Q: The target is an AMP-binding enzyme from Actinomycetes, possibly just one domain of it: MYPAEVEKAILADPDILECAVIGVPDYRWGEVGRAVLVPRPGADVGPEKVLASLADRLARYKIPKSAVLAAEIPRNAAGKILKTRLREEYGMP

The starting binder is a nanobody, numbered sequentially along its chain: QVQLQESGGGLVQPGGSLRLSCAASGSIISSYNMGWYRQPPGKQREWVATIFRLGAINYADSVKGRFAISRDNAKNTVYLQMNDLKPEDTAVYYCNAYRNGRNSWGQGTQVTVSS

The two are predicted to dock like this:
């Protein structure tokens, strides 16, 4: 899984305020990527369209299998993304 | 722990509407991310919509603008209003409750869209 590279590619979209890529369980592949996207206020973000836009910039196997819209991405005081909390909140199938 | 029972499926003509219900017992749905999934004939189950614990709502692009997920915490029930139904919406629809890495699933309700 390639979280930093994928996150950088997603953040090139001006409608995305912040994002994080987490690993989620998949019965076929063991673990697949999910992009958690926070849209900028007023932006109409389509999660599947965001993923489709990555095909021009990333190899297919690096692209997350799913994306979800979230209100915020939790971080600690040092600014580090709390991925355990993200998986607990957004790790649904 | 939480037990889910879907209802409201049926046969409907293209362009019609259905409202699915997912009644929950054994736990309070306000503490879960609640979702709808569907399995079309001969295909894998696919995500349809989620209403997150804190109220954010996400839809698959194929249903956005036609389907609306909601919940009634007092009735411990999640709904999927399906409008402008198309033959490709034909599937068994499943309710899901997700909390802390654990999934609970209903048994499913059949939706058939056919002339």
């Amino acid at each position: 899984m390639y979280p930093a590279e994928v996150e950088k590619a997603i953040l090139a979209d001006p409608d995305i305020l912040e994002c994080a890529v987490i690993g989620v369980p998949d019965y076929r592949w063991g673990e697949v990527g999910r992009a958690v996207l926070v849209p900028r206020p007023g932006a109409d973000v389509g999660p599947e369209k965001v993923l489709a836009s990555l095909a021009d910039r990333l190899a297919r196997y690096k692209i997350p299998k799913s994306a979800v819209l979230a209100a915020e991405i939790p971080r600690n005081a040092a600014g580090k993304i709390l991925k355990t909390r993200l998986r607990e909140e957004y790790g649904m199938p | 722990q939480v037990q889910l029972q879907e209802s409201g499926g049926g046969l409907v003509q293209p362009g019609g509407s259905l409202r699915l219900s997912c009644a929950a017992s054994g736990s309070i749905i306000s503490s879960y991310n609640m979702g709808w999934y569907r399995q079309p004939p001969g295909k894998q189950r696919e995500w349809v919509a989620t209403i997150f614990r804190l109220g954010a709502i996400n839809y698959a692009d194929s249903v956005k603008g036609r389907f609306a997920i909601s919940r009634d915490n007092a009735k411990n029930t999640v709904y999927l209003q399906m409008n402008d139904l198309k033959p490709e919406d034909t599937a068994v629809y499943y309710c899901n409750a997700y909390r802390n890495g654990r999934n609970s699933w209903g048994q499913g309700t059949q939706v058939t869209v056919s002339s």

A: All structures and binding effects here are computed, so experiments might show something different.

Q: The first step mutates the binder's tyrosine 98 to glutamine, in CDR3. The starting design has no reliable placement on the target, so Tyr98 has no known partners. What does this do to the interaction?

A: It is predicted to loosen it. The placement remains uncertain, so contacts cannot explain the loss.

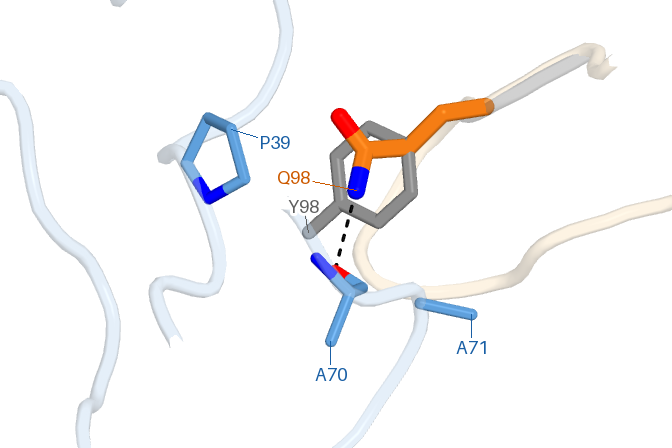
Tyrosine 98 to glutamine near target Pro39, Ala70 and Ala71, with the old binder overlaid on the new pose, the old side chain gray, the new one orange and target residues blue. Only one of the repeated predictions is pictured each time, with dashes for its possible hydrogen bonds; a bond that most other predictions lack is treated as absent in the text.

Q: How does tyrosine 98 to glutamate compare with the incumbent, the best design so far?

A: Its predicted affinity falls short, again without a dependable pose. Neither flexible polar side chain seems a good substitute for the ring.

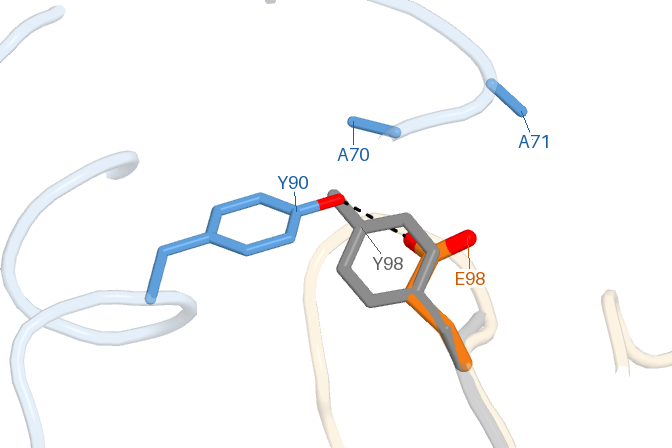
Tyrosine 98 to glutamate near target Ala70, Ala71 and Tyr90, with the old binder overlaid on the new pose.

Q: If the binder carried tyrosine 98 to phenylalanine, would binding get stronger?

A: Yes, in the prediction, and this becomes the incumbent. A pose emerges with Phe98 against the target's Glu88, Glu89, Gly91 and Met92, where a helix runs into the C-terminal tail. A nonpolar ring probably suits that surface.

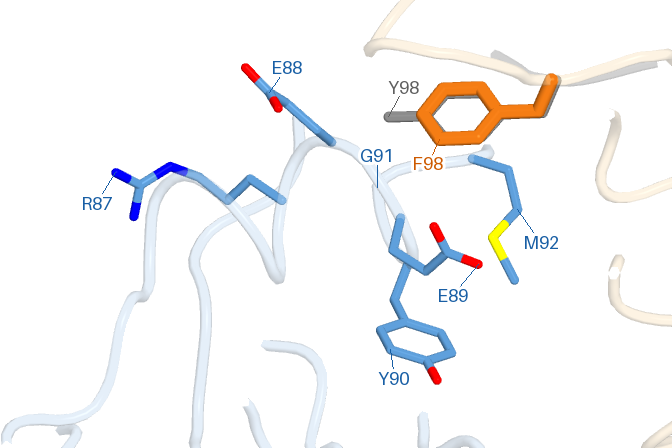
Tyrosine 98 to phenylalanine, with target Arg87 through Met92.

Q: The binder's Asn100, in CDR3, only grazes target Glu88. Does asparagine 100 to glycine damage binding?

A: It doesn't; predicted binding is stable, and the incumbent stays. Glycine grazes Glu88 too, so the amide apparently adds little.

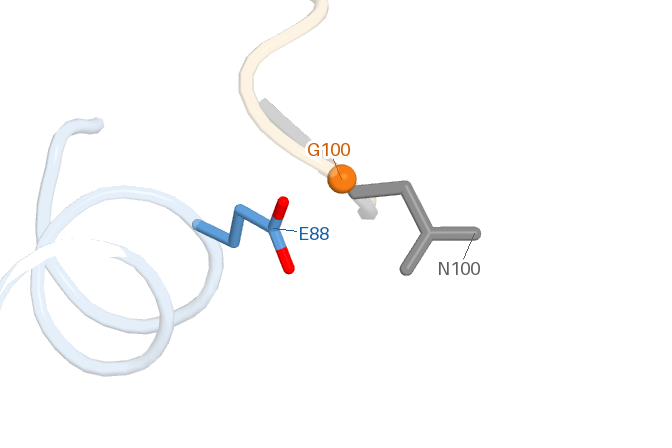
Asparagine 100 to glycine, with target Glu88.

Q: The binder's Arg53, in CDR2, forms a salt bridge with target Glu89. If arginine 53 to valine were the only difference, would binding remain the same?

A: No, it is expected to decrease, and the pose becomes uncertain. Valine cannot pair with a carboxylate, so this arrangement may depend on the salt bridge.

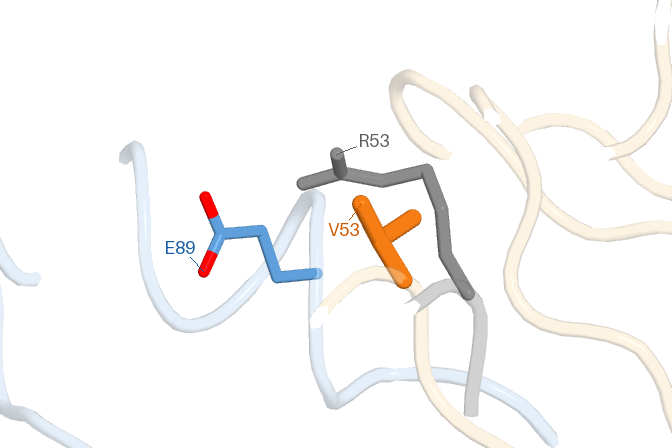
Arginine 53 to valine, with target Glu89.

Q: In CDR2, the binder's Asn58 brushes target Ala67, Val68 and Leu69. Say what asparagine 58 to tyrosine does to the interaction.

A: It loosens it greatly in the model, leaving no trustworthy placement. The ring may be too bulky to lie along that target strand.

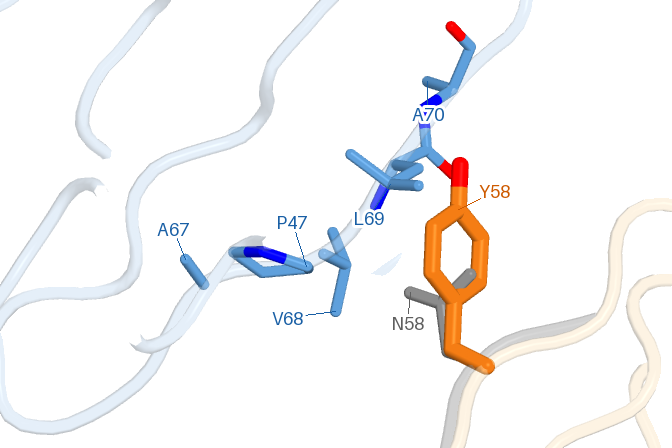
Asparagine 58 to tyrosine, overlaid on the earlier design's pose, with target Pro47 and Ala67 through Ala70.

Q: The binder's Leu54, also in CDR2, makes no lasting contact with the target. How does leucine 54 to proline compare with the incumbent?

A: It far outperforms it in predicted affinity and takes over, carrying Phe98 along. The pose shifts, and Pro54 rests against target Glu89 and Tyr90. The binder's Asn33 gains hydrogen bonds to the backbone of target Glu88 and Gly91, and its Trp47 meets target Met92. Meanwhile, binder Tyr37 loses its hydrogen bond to the backbone of target Pro93, and binder Gln44 leaves target Tyr27. Proline restricts the backbone, which may hold CDR2 in a shape that fits the helix end.

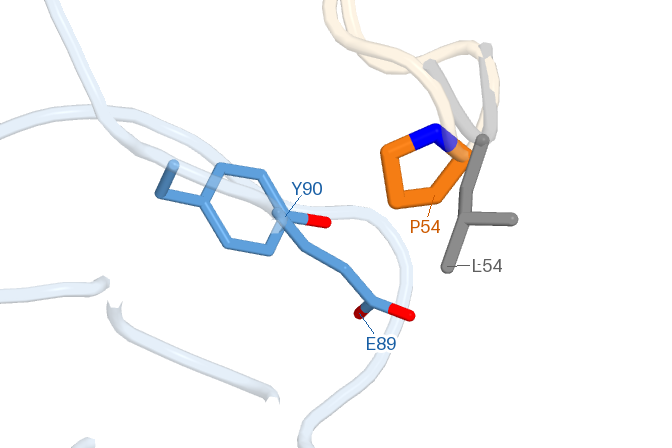
Leucine 54 to proline, with target Glu89 and Tyr90 and the old binder overlaid on the new pose.

Q: Nearby, the binder's Ala56 lightly contacts target Leu69, Ala70, Ala71 and Tyr90. Would alanine 56 to isoleucine strengthen binding?

A: No, it is predicted to weaken sharply. Isoleucine presses against Ala70, Ala71 and Tyr90, but the binder's Pro54 loses Tyr90. The branched side chain may push the loop away.

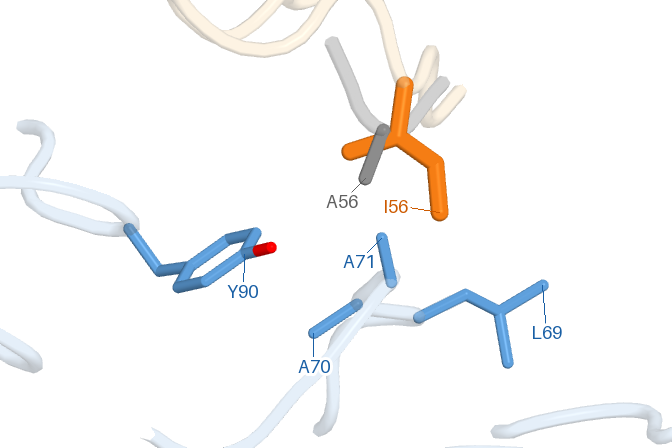
Alanine 56 to isoleucine, with target Leu69, Ala70, Ala71 and Tyr90.

Q: The binder's Pro54 sits against target Glu89 and Tyr90. Assess whether proline 54 to asparagine damages binding.

A: It does; predicted binding suffers badly. Asn54 finds no stable partner, and the pose moves. Binder Arg53 pairs with target Glu89 again, among other returning contacts, but the bonds gained by binder Asn33 and the contact gained by Trp47 disappear. The newer arrangement seems to need proline.

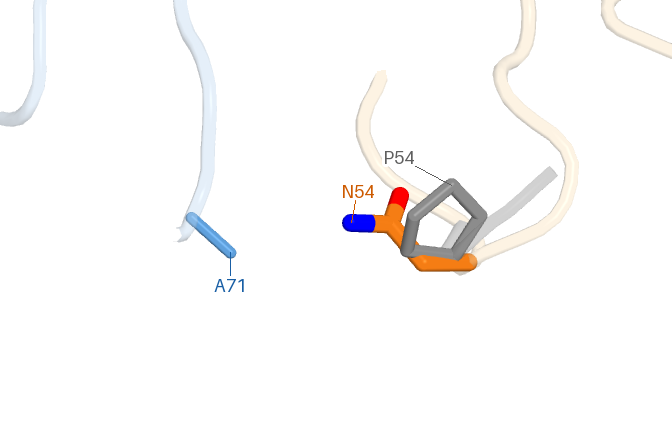
Proline 54 to asparagine, with target Ala71 and the old binder overlaid on the new pose.

Q: In CDR3, the binder's Asn103 lies against Pro93, the target's last residue. With asparagine 103 to phenylalanine alone, would binding remain the same?

A: No, the model has it dropping steeply, with no convincing pose left. There may be too little room for a ring beside the target's tail.

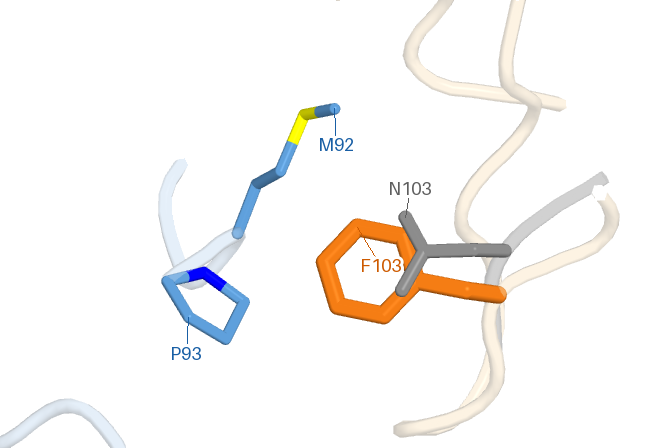
Asparagine 103 to phenylalanine, with target Met92 and Pro93.

Q: The binder's Phe52, in CDR2, nestles among target Val68, Tyr90 and Met92. What does phenylalanine 52 to tyrosine do to the interaction?

A: It is predicted to loosen it severely, and the placement becomes unreliable. The added hydroxyl probably lacks space or a hydrogen-bonding partner in this hydrophobic patch.

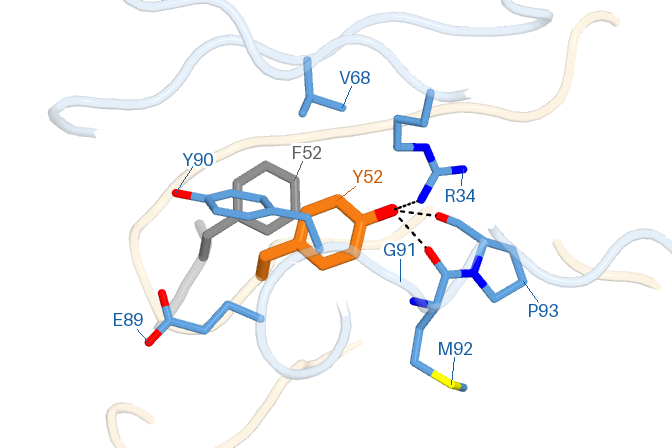
Phenylalanine 52 to tyrosine, with target Arg34, Val68 and Glu89 through Pro93.

Q: The binder's Phe98 now covers target Gly91, Met92 and Pro93. How does the reversion, phenylalanine 98 to tyrosine, compare with the incumbent?

A: It matches it closely in predicted affinity, and Phe98 stays. Tyrosine covers the same residues. Phenylalanine's earlier advantage thus seems to depend on context: with Pro54 present, either ring serves.

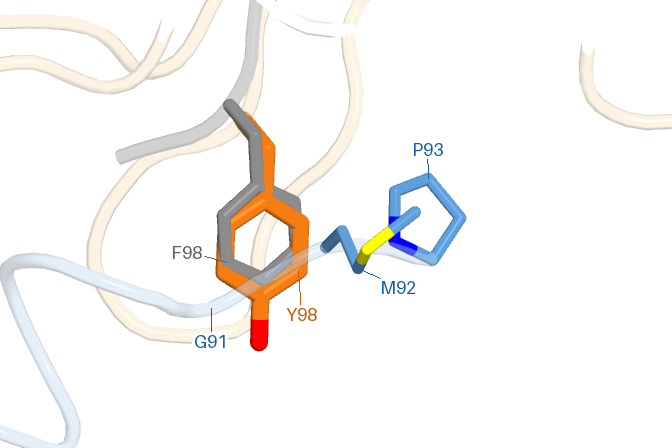
Phenylalanine 98 to tyrosine, with target Gly91, Met92 and Pro93.

Q: Would proline 54 to serine, at the binder position touching target Glu89 and Tyr90, make binding stronger?

A: No, it is expected to weaken greatly. Serine holds no consistent contact, and the returning salt bridge between binder Arg53 and target Glu89 does not compensate. Leucine, asparagine and serine all trail proline, which points to its rigid ring more than to size or polarity.

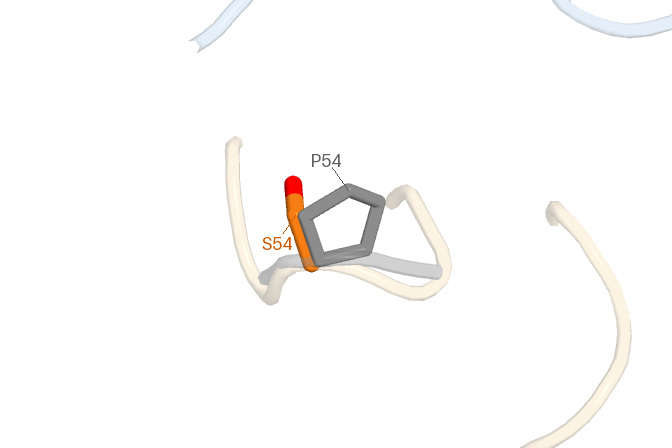
Proline 54 to serine, with the old binder overlaid on the new pose and no target residue near enough to draw.

Q: In CDR1, the binder's Asn33 hydrogen-bonds to the backbone of target Glu88, Glu89 and Gly91. Does asparagine 33 to histidine damage binding?

A: It does, heavily, in the prediction. Histidine touches target Met92 but keeps only the bond to Glu89. The pose shifts, pulling the binder's Pro54 and Trp47 off their partners, and new contacts elsewhere do not make up for it. The compact amide probably fits this backbone in a way the ring cannot.

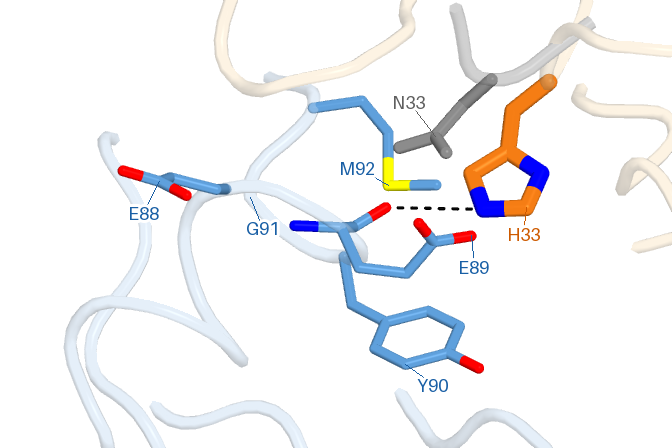
Asparagine 33 to histidine, with target Glu88 through Met92.

Q: Back at the binder's Asn103, beside target Pro93, would asparagine 103 to methionine leave binding the same?

A: No, predicted binding decreases a great deal. Methionine contacts target Met92 instead, while binder Trp47 loses that residue and binder Asn33 loses its bonds to target Glu88 and Gly91. Like phenylalanine, it is larger and less polar than asparagine, and it may dislodge the tail.

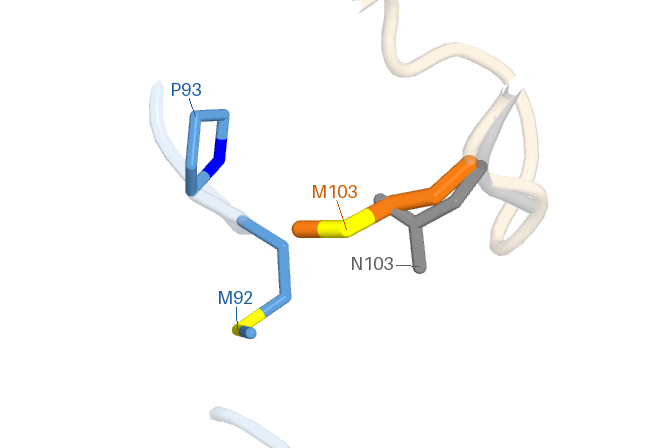
Asparagine 103 to methionine, with target Met92 and Pro93.

Q: Say what alanine 56 to methionine does, where the binder skims target Leu69 through Ala71 and Tyr90.

A: It loosens the modelled interaction greatly. Methionine lies against Leu69, Ala70 and Tyr90, and the contacts alone do not explain the loss. Together with isoleucine, it suggests that this spot favors a small side chain.

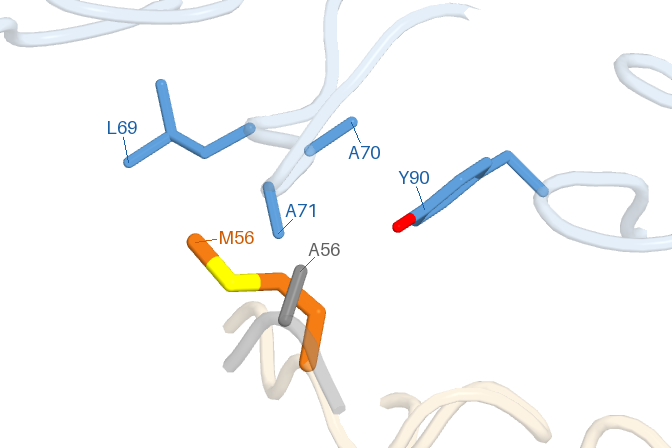
Alanine 56 to methionine, with target Leu69, Ala70, Ala71 and Tyr90.

Q: The binder's Thr50, in CDR2, just reaches target Met92. How does threonine 50 to tryptophan compare with the incumbent?

A: Its predicted affinity falls far short, although tryptophan contacts both Met92 and Pro93 on the target. No lost contact accounts for this, but the large ring may crowd the tail.

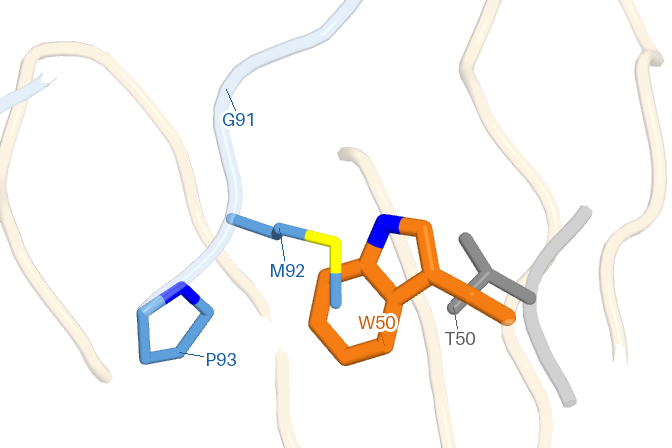
Threonine 50 to tryptophan, with target Gly91, Met92 and Pro93.

Q: If the binder carried threonine 50 to lysine at that same spot, would binding get stronger?

A: No, it is predicted to weaken markedly. Lysine touches target Met92 and hydrogen-bonds to the backbone of Pro93, but brings its positive charge near target Arg34. Contacts around the tail rearrange: binder Asn33 loses its bond to target Gly91, and binder Trp47 loses Met92. Bulk may be the problem shared with tryptophan, with repulsion added here.

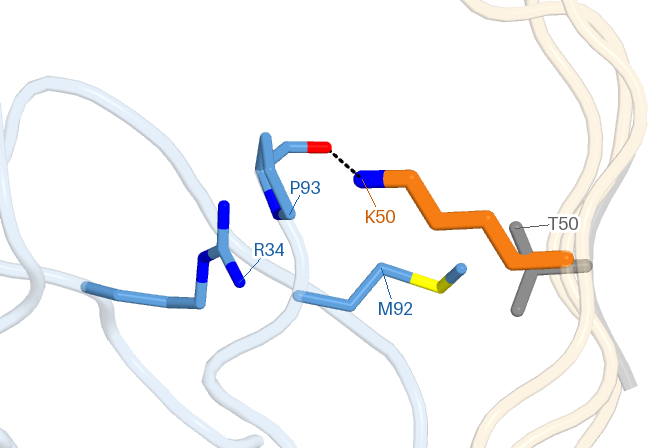
Threonine 50 to lysine, with target Arg34, Met92 and Pro93.

Q: Which design is best overall?

A: The one with tyrosine 98 to phenylalanine and leucine 54 to proline. It is predicted to bind far better than the start, though its modelled interface is only moderately certain.

Its sequence is: QVQLQESGGGLVQPGGSLRLSCAASGSIISSYNMGWYRQPPGKQREWVATIFRPGAINYADSVKGRFAISRDNAKNTVYLQMNDLKPEDTAVYYCNAFRNGRNSWGQGTQVTVSS

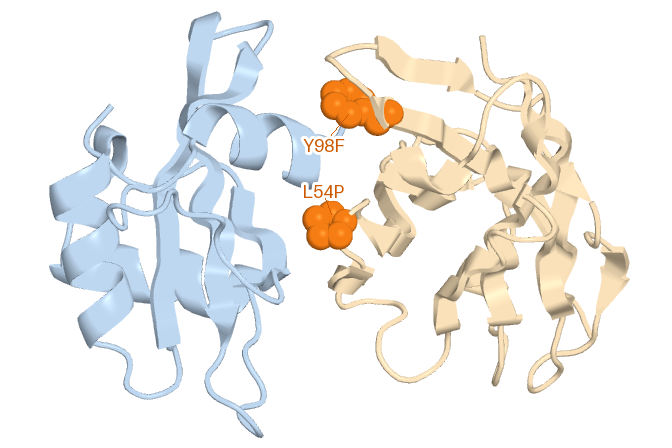
The whole final complex, with the target pale blue, the binder pale orange and the side chains that differ from the start as orange spheres.

Q: What does this target want from a binder?

A: The predictions favor a close fit around its C-terminal end, Glu88 through Pro93. On the binder, that means proline at 54 against the helix, asparagine at 33 bonding to the target's backbone, phenylalanine at 52 in the hydrophobic patch, and either phenylalanine or tyrosine at 98 over the tail. Binder Asn58 adds a hydrogen bond to the backbone of target Leu69, and Asn103 sits against target Pro93.

Other contacts are modelled but not probed by mutation. The binder's Trp47 meets target Met92, its Tyr37, Asn96 and Trp105 surround target Pro93, and its Lys64 pairs with target Asp44. Binder Asp61 lies near target Glu48, a possible repulsion.

The predictions disfavor larger side chains at binder positions 33, 50, 56, 58 and 103, a hydroxyl on the ring at 52, and probably positive charge near target Arg34. Several bulkier mutations add contacts yet lower predicted affinity, so preserving the fit appears to matter more than touching more of the target.